Biochemist: What are we starting from?

Structural biologist: An antibody Fv and its target, a eukaryotic cytochrome c oxidase subunit. Every structure and binding outcome here is a computer prediction, with nothing measured.

Biochemist: The target sequence is MTVKLETAPRDRRVPTQNQAKACYMYYNSWHQCKYDFSEDEPQCKKLNTWAHAMCPDEWFERWEAQREAGTYAGPVPGEKEGGH

The starting design is VH: DVQLQESGPSLVKPSQTLSLTCSVTGDSITSGYWSWIRKFPGNRLEYMGYVDDDGDTYYNPSLKSRISITRDTSKNQYYLDLNSVTTEDTATYYCANLNDFYWGQGTLVTVSA VL: DIVLTQSPATLSVTPGNSVSLSCRASQSVEALLHWYQQKSHESPRLLIKFIAQLESGIPSRFSGSGSGTDFTLSINSVETEDFGMYFCQQDYKDPVTFGGGTKLEIK

Computed backbone of the complex, before any changes:
């Protein structure tokens, strides 16, 4: 899957490895923010905006579906981390 | 190639309003978060606030109601107004986009009688 | 506000030696912790983003590590061009905050 290069507006070229890492960081932090505060907090909106700017829509949609199904491999707010 | 350039007066008298302009080239201010940051003598950095892609603003509570950030999308510029300045507002002022890590070169503003 | 406490305030080093700079957050900033270098009369220069991601064009002698609240910037074999101020910055929770800085100077 080709990852889209994002600043806003969207660019459909292949993004760099660093942009894909930033996407993942913003996406996970957005979910953590909603857990730590509330969905309506402006700082959580900012993280959501940044995640959408860096992440391909297809990745965002896939990760949301995985969270609903309980199969998301990344951090899930409120879950205890085992002893590693 | 994105560039941010601050402009405005370098000297402001106490009780006046400090007004600065950030001119942005290479990217549109209609998307993203566009910020003002200042650096005091002694190297302390303070985040002042932003204007976002919807034109909504956030202001650091430390500035109380003295701060206003506005934009003009037709000129691709955004602005800082800081009211009722004192000598403690003497600082180098930067415009920045911290999501993409763009910084202007900074402009020193001295508040002095 | 999330307070970022940097230590030491000043670090004197002979070129060629390695150093580590500390940044501690008063609460978790997740992975949204970044490091800048700033020399006199210049704007901040991004070195490392998201704890450990080296910015393009930054020498590989710079590295970052840490998690949540405890972060480290490491410089392996300091060069004379590395002297200046170093700041950490978080953008997880508004307002964005910066550390007080570490001044790296020649011994």
């Amino acid at each position: 899957m080709t990852v889209k290069l994002e600043t806003a507006p969207r660019d459909r070229r292949v993004p760099t490895q660093n942009q894909a890492k930033a996407c993942y960081m913003y996406y996970n932090s957005w979910h953590q923010c909603k857990y730590d505060f509330s969905e309506d907090e402006p700082q959580c909106k900012k993280l959501n905006t940044w995640a959408h700017a860096m992440c391909p829509d297809e990745w965002f949609e896939r990760w949301e579906a995985q969270r609903e199904a309980g199969t998301y491999a990344g951090p899930v707010p409120g879950e205890k981390e085992g002893g590693h | 190639d994105v560039q941010l350039q601050e402009s405005g007066p370098s000297l402001v008298k106490p009780s006046q309003t400090l007004s600065l302009t950030c001119s942005v080239t290479g990217d549109s201010i209609t998307s993203g978060y566009w910020s003002w940051i200042r650096k005091f003598p002694g190297n302390r950095l303070e985040y002042m606030g932003y204007v976002d892609d919807d034109g909504d603003t956030y202001y650091n509570p430390s500035l109380k109601s003295r701060i206003s950030i506005t934009r003009d999308t037709s000129k691709n510029q955004y602005y800082l107004d800081l009211n009722s300045v004192t000598t403690e507002d003497t600082a180098t002022y930067y415009c920045a986009n911290l999501n993409d890590f763009y910084w202007g070169q900074g402009t020193l503003v001295t508040v002095s009688a | 506000d999330i307070v970022l406490t940097q230590s030491p305030a000043t670090l004197s080093v002979t070129p060629g030696n390695s150093v580590s700079l500390s940044c501690r957050a008063s609460q978790s900033v997740e992975a949204l912790l970044h490091w800048y270098q700033q020399k006199s009369h210049e704007s901040p220069r991004l070195l490392i983003k998201f704890i450990a991601q080296l910015e393009s064009g930054i020498p590989s002698r710079f590295s970052g590590s840490g998690s949540g609240t405890d972060f480290t910037l490491s410089i392996n074999s300091v060069e004379t061009e590395d002297f200046g101020m170093y700041f950490c910055q978080q953008d997880y929770k508004d307002p964005v905050t910066f550390g007080g800085g570490t001044k790296l100077e020649i011994k």

How does it sit?

Structural biologist: Across a mostly helical surface. H: and L: mark the heavy and light chains, target residues have no prefix, and numbering is sequential along each chain. H:Y33 rests against K46, T49 and W50, while H:D52 and H:D54 form salt bridges with K45. The light chain covers a stretch from K21 to F37 and reaches Q43, K46, L47 and W50.

Biochemist: In the first trial, is H:N99F/H:D100N/L:D91N a stronger or weaker binder than the start?

Structural biologist: Weaker, by prediction. H:F99 lies against Y26, K46 and W50, and H:N100 reaches W50, but L:N91 gives up the aspartate's contact with W50. The salt bridge from H:D52 to K45 also goes. These substitutions come together, so none can be singled out.

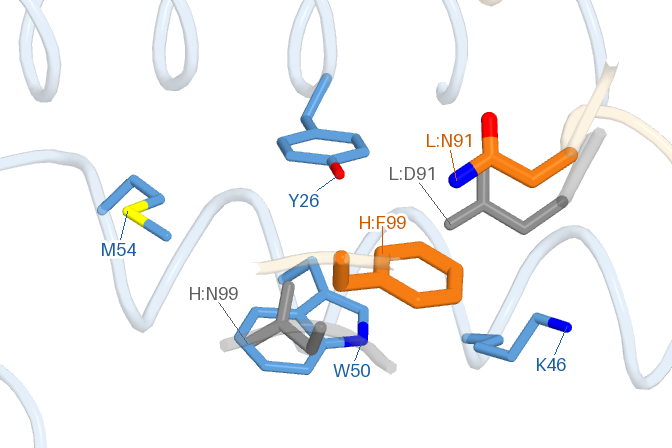
H:N99F and L:D91N near Y26, K46, W50 and M54, with old side chains gray, new ones orange and target residues blue. Throughout, dashed lines are the polar contacts of just the one model drawn; the text follows the consensus of the predictions, so the two can differ.

Biochemist: Is L:Y92L/L:K93N/L:V96W good or bad for binding?

Structural biologist: Very bad, in the prediction, and no reliable complex emerges. L:Y92 normally touches S29, C33 and L47 and hydrogen-bonds to D36, while L:K93 lies against F37. Leucine lacks tyrosine's reach and hydroxyl, a plausible cause, though a bulky tryptophan near K46 could also interfere.

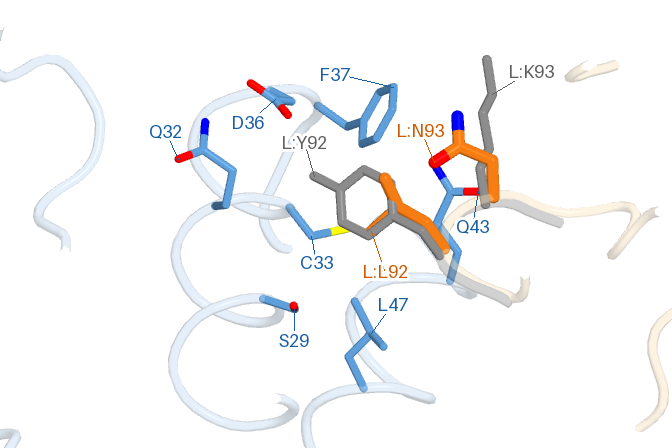
L:Y92L and L:K93N laid onto the earlier pose, near S29, C33, D36, F37 and L47.

Biochemist: Should I expect H:D54V to boost binding?

Structural biologist: No, expect a steep decline. Valine cannot keep the aspartate's salt bridge to K45, and the Fv finds no convincing placement. That suggests the charge pairing matters, although valine may also strain this CDR-H2 turn.

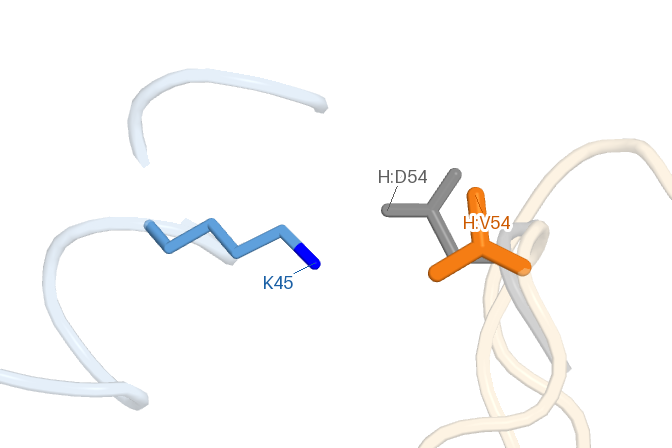
H:D54V beside target residue K45.

Biochemist: Is H:D100N/L:E30Y/L:A52D expected to enhance or reduce affinity?

Structural biologist: It is expected to enhance it, and becomes the incumbent, our best design so far. L:E30 in CDR-L1 holds a negative charge close to D36, whereas tyrosine hydrogen-bonds to both D36 and Q32. Relief of that repulsion is the likeliest reason, though it is not isolated. H:N100 only grazes M54, as the aspartate does, and L:D52 has no consistent partner.

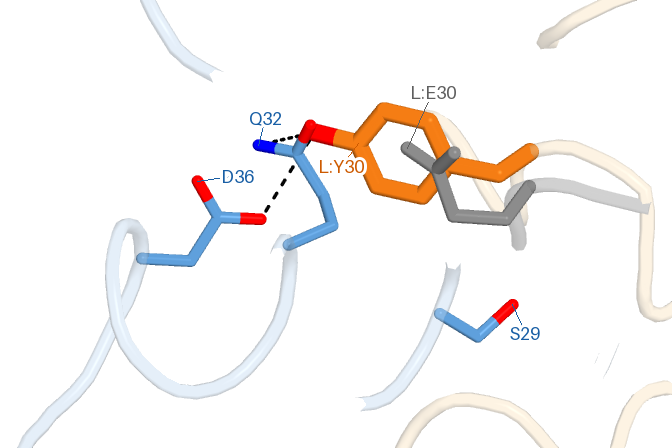
L:E30Y near S29, Q32 and D36.

Biochemist: Does L:Y30T bind more strongly or more weakly than that incumbent?

Structural biologist: More strongly, as modelled, so it is carried forward. Threonine gives up the hydrogen bonds to Q32 and D36, makes one to S29 and still nestles against Q32. A short, neutral, polar side chain seems to fit this helix face better than a long ring.

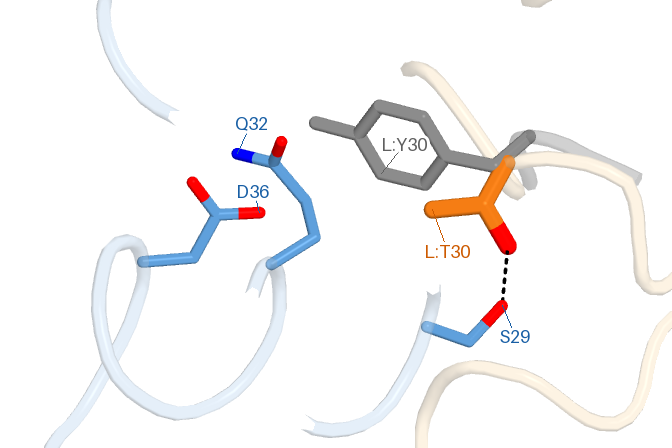
L:Y30T with S29, Q32 and D36.

Biochemist: Good or bad for binding: L:T30L/L:K49S?

Structural biologist: Predicted to be bad. Leucine touches S29 and Q32 but has no hydroxyl to bond with S29. In the framework, serine loses the lysine's faint contact with N18. The missing hydrogen bond may matter, but neighboring contacts rearrange too.

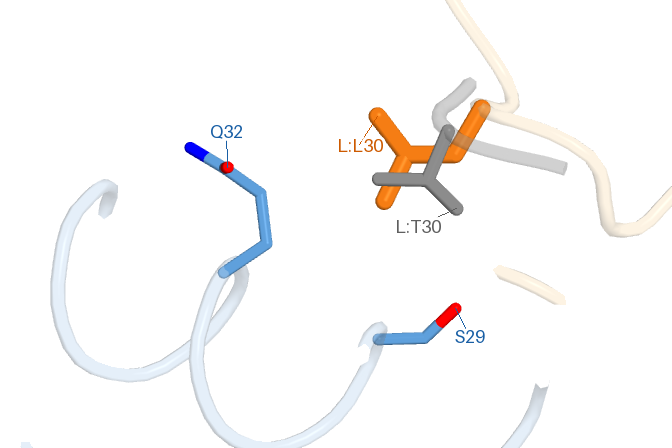
L:T30L beside S29 and Q32.

Biochemist: Is a boost likely from H:Y33I?

Structural biologist: No, expect a decline. Isoleucine in this CDR-H1 position still meets K46 and W50 but loses T49, and a new salt bridge from H:D56 to K45 does not compensate. The broad tyrosine ring probably covers this helix better.

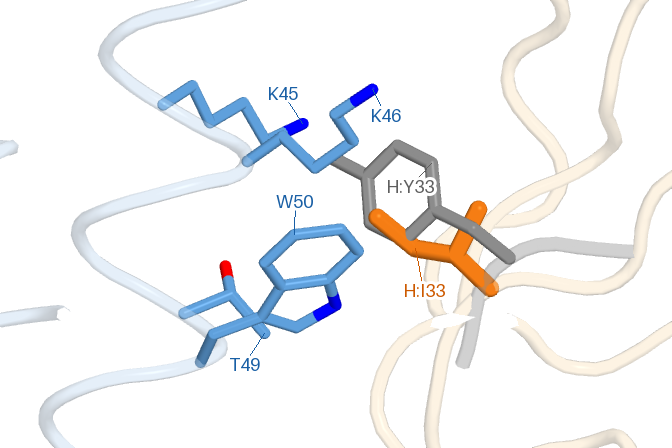
H:Y33I near K45, K46, T49 and W50.

Biochemist: Would H:Y50R/H:N99I/L:L32V enhance or reduce affinity?

Structural biologist: A large reduction is expected. Arginine puts a positive charge beside K46, where the tyrosine lies against it. H:I99 touches K46 and W50 but loses the backbone hydrogen bond to Y26, and L:V32 retreats from Y26 and only brushes S29. Repulsion and looser packing could both contribute, despite new salt bridges elsewhere.

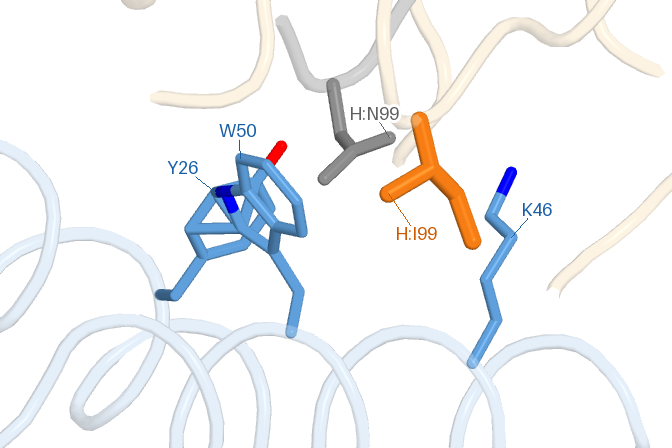
H:N99I near Y26, K46 and W50.

Biochemist: Is the H:D52P variant stronger or weaker than the incumbent?

Structural biologist: Computed to be weaker. The aspartate's salt bridge with K45 disappears, and proline finds no lasting contact. H:N99 also loses its backbone bond to Y26. Again K45 appears to favor an acidic partner, though proline could reshape the loop as well.

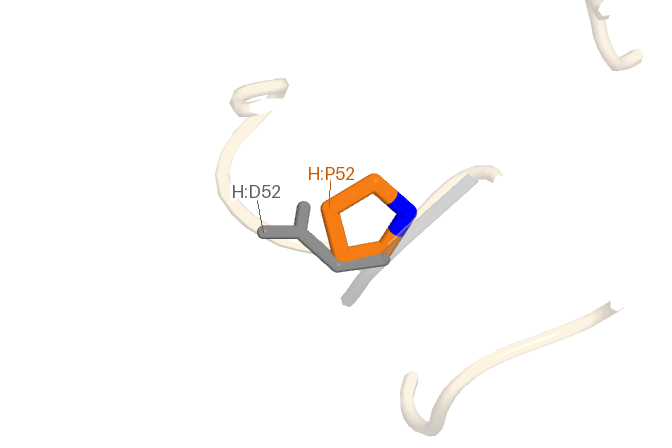
H:D52P with the old binder laid onto the new pose, and no target residue close enough to draw.

Biochemist: Is L:Y92K/L:K93R/L:D94T good for binding, or bad?

Structural biologist: Very bad, according to the prediction. In the incumbent, L:Y92 of CDR-L3 fits among S29, Q32, C33, F37 and L47, bonding to D36 and the target backbone. Lysine keeps none of that, making just a backbone hydrogen bond to Q43. L:R93 stays against F37, while L:T94 touches Q43 but loses the salt bridge to K46. I suspect the tyrosine most.

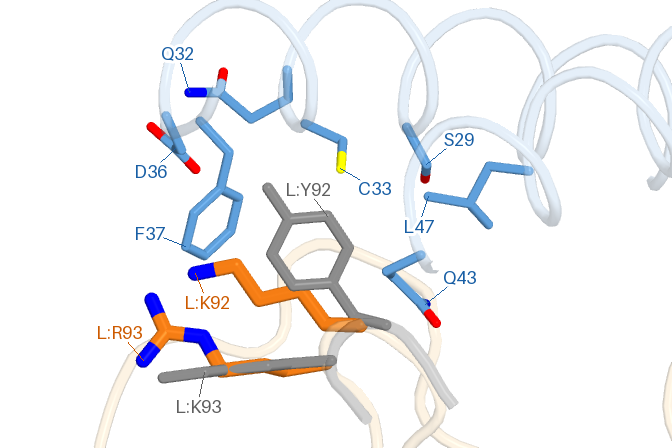
L:Y92K and L:K93R near S29, Q32, C33, D36, F37, Q43 and L47.

Biochemist: Should I expect better binding from L:L32A/L:F50I?

Structural biologist: No, expect a sharp fall, with no dependable pose. L:L32 ordinarily presses against Y26 and S29, and L:F50 covers A22, M25 and Y26. Shrinking both probably strips away much of the nonpolar contact around Y26.

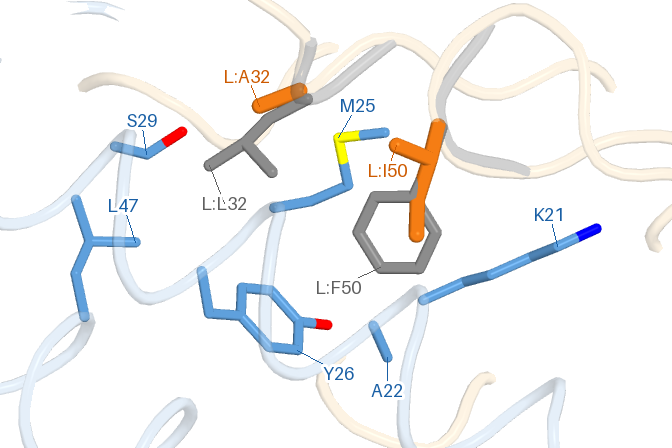
L:F50I and L:L32A laid onto the earlier pose, near A22, M25, Y26 and S29.

Biochemist: Is L:L32Y affinity-enhancing or affinity-reducing?

Structural biologist: Expected to be greatly reducing. The complex is too uncertain to assign new contacts, but the space that leucine fills against Y26 and S29 may be too tight for a tyrosine ring.

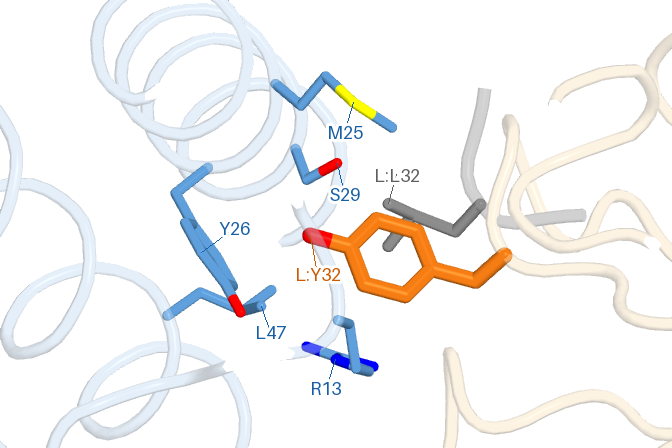
L:L32Y with M25, Y26, S29 and L47.

Biochemist: And L:L32A alone, stronger or weaker?

Structural biologist: Far weaker in the prediction, again without a trustworthy pose. Alanine presumably leaves a gap against Y26 and S29. With larger and smaller residues both faring poorly, this position seems to need leucine's size. It also means the earlier pair tells us little about L:F50I.

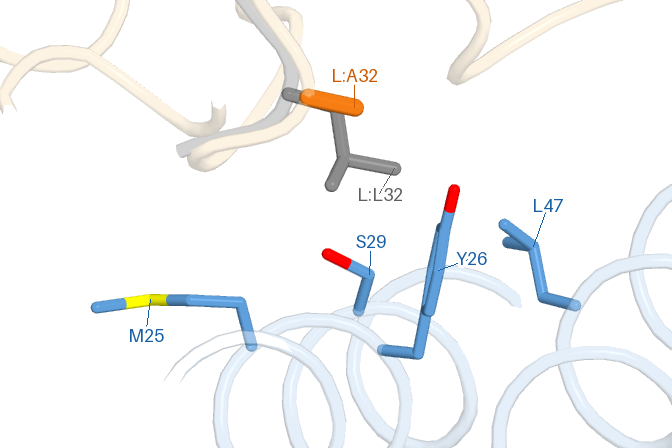
L:L32A with M25, Y26, S29 and L47.

Biochemist: Is H:Y33K good or bad for binding?

Structural biologist: Predicted to be very bad. The Fv moves to a different pose, where lysine merely skims E41 and the tyrosine's contacts with K46, T49 and W50 are gone. Like isoleucine, it lacks the ring, and its positive charge near K45 and K46 may explain the larger loss.

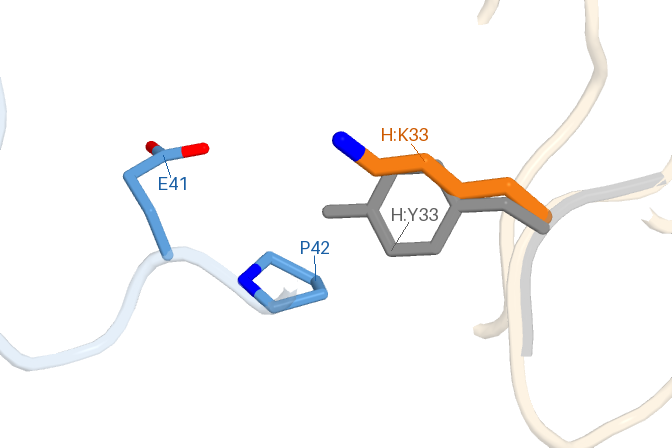
H:Y33K with the old binder laid onto the new pose, near E41 and P42.

Biochemist: Should H:N99F/L:Q53F boost binding?

Structural biologist: Yes, a boost is likely, and this becomes the incumbent. At H:99 in CDR-H3, asparagine touches W50 and makes a backbone bond to Y26, whereas phenylalanine spreads across Y26, W50, A53 and M54, a nonpolar patch suited to a ring. At L:53 in CDR-L2, phenylalanine extends the contact from K21 to Q17 and N18. L:D52 now forms a salt bridge with K21. Neither ring can take sole credit, and H:N99F also appears in the weaker first trial, so its context seems to matter.

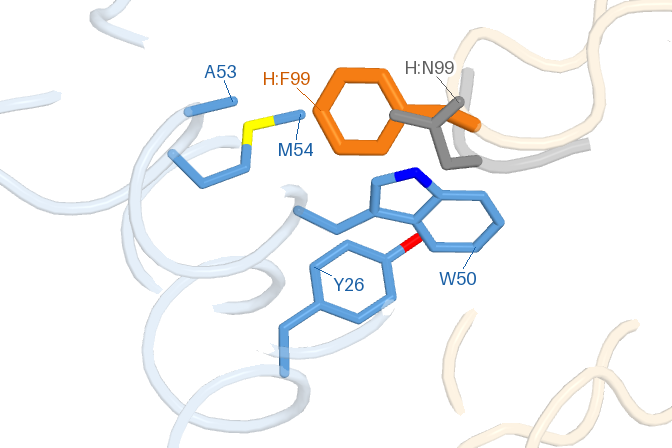
H:N99F with Y26, W50, A53 and M54.

Biochemist: Is L:K93R expected to raise or lower affinity?

Structural biologist: Neither is expected, so lysine stays. Both long, positive side chains lie against F37. That suggests the arginine is not the main problem in the earlier variant with L:Y92K and L:D94T.

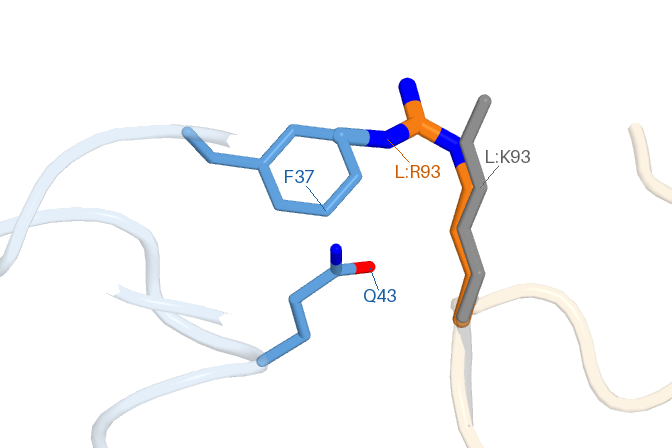
L:K93R near F37 and Q43.

Biochemist: Is H:S31N stronger or weaker than the incumbent?

Structural biologist: Predicted to be about on par, and it is not kept. Serine has no regular contact with the target, and asparagine only just reaches K4. This CDR-H1 position is probably too peripheral for such a small change to count.

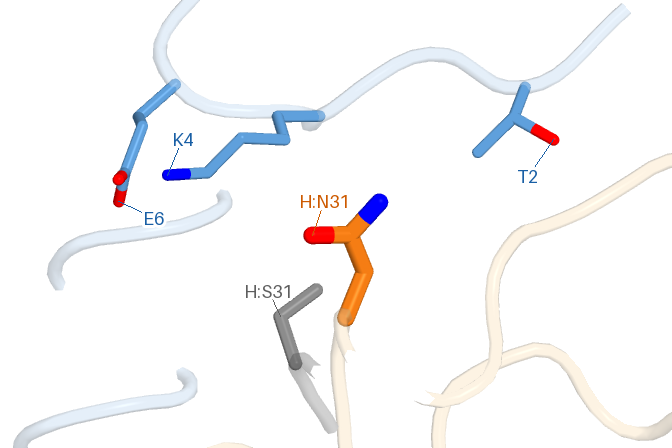
H:S31N near T2, K4 and E6.

Biochemist: Good or bad for binding: L:D94L?

Structural biologist: Good, by prediction, and it is retained. The aspartate has a salt bridge to K46 and a backbone hydrogen bond to Q43. Leucine trades them for close contact with P42 and Q43. Elsewhere H:D56 pairs with K45, L:L32 reaches L47 and L:D91 makes a backbone bond to K46, although H:Y50 leaves that lysine. Nonpolar packing, with the shifts around it, apparently outweighs the salt bridge. Since the acid is dispensable here, L:Y92K looks still more suspect in the earlier trial.

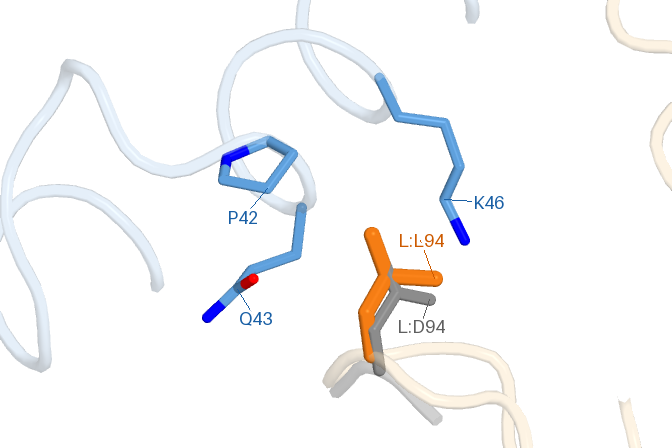
L:D94L near P42, Q43 and K46.

Biochemist: Which design is best overall?

Structural biologist: That last one, predicted to bind far better than the start, with a confidently modelled interface. It carries H:N99F/H:D100N/L:E30T/L:A52D/L:Q53F/L:D94L.

Its sequence is VH: DVQLQESGPSLVKPSQTLSLTCSVTGDSITSGYWSWIRKFPGNRLEYMGYVDDDGDTYYNPSLKSRISITRDTSKNQYYLDLNSVTTEDTATYYCANLFNFYWGQGTLVTVSA VL: DIVLTQSPATLSVTPGNSVSLSCRASQSVTALLHWYQQKSHESPRLLIKFIDFLESGIPSRFSGSGSGTDFTLSINSVETEDFGMYFCQQDYKLPVTFGGGTKLEIK

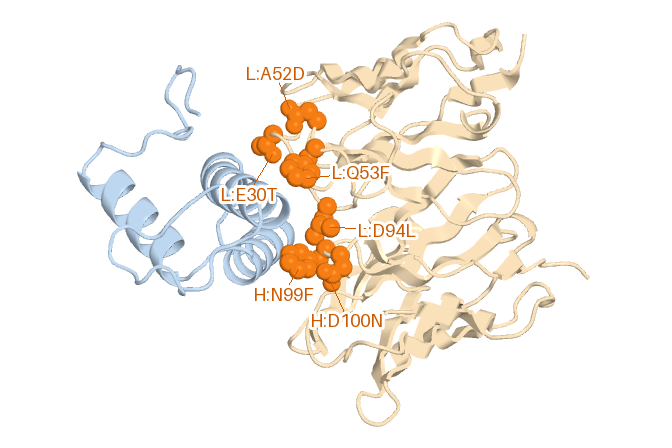
The final complex, with the target pale blue, the binder pale orange and side chains that differ from the start as orange spheres.

Biochemist: So what does this target want from a binder?

Structural biologist: The predictions favor close nonpolar coverage of its helices, with acids facing K45. Single substitutions support tyrosine at H:33 over K46, T49 and W50, leucine at L:32 against Y26, and aspartates at H:52 and H:54. They also favor a small polar threonine at L:30 beside S29, and leucine at L:94 against P42. Lysine and arginine serve about equally at L:93.

Combined substitutions, which are less decisive, favor tyrosine at L:92 reaching D36, and phenylalanine at H:99 and L:53. L:F50 also lies across M25 and Y26, though its contribution is never isolated.

The predictions argue against resizing L:32, removing the rings at H:33 or L:92, or dropping the acids that hold K45. They also suggest avoiding positive charge at H:33 and H:50, near K46, and negative charge at L:30, near D36.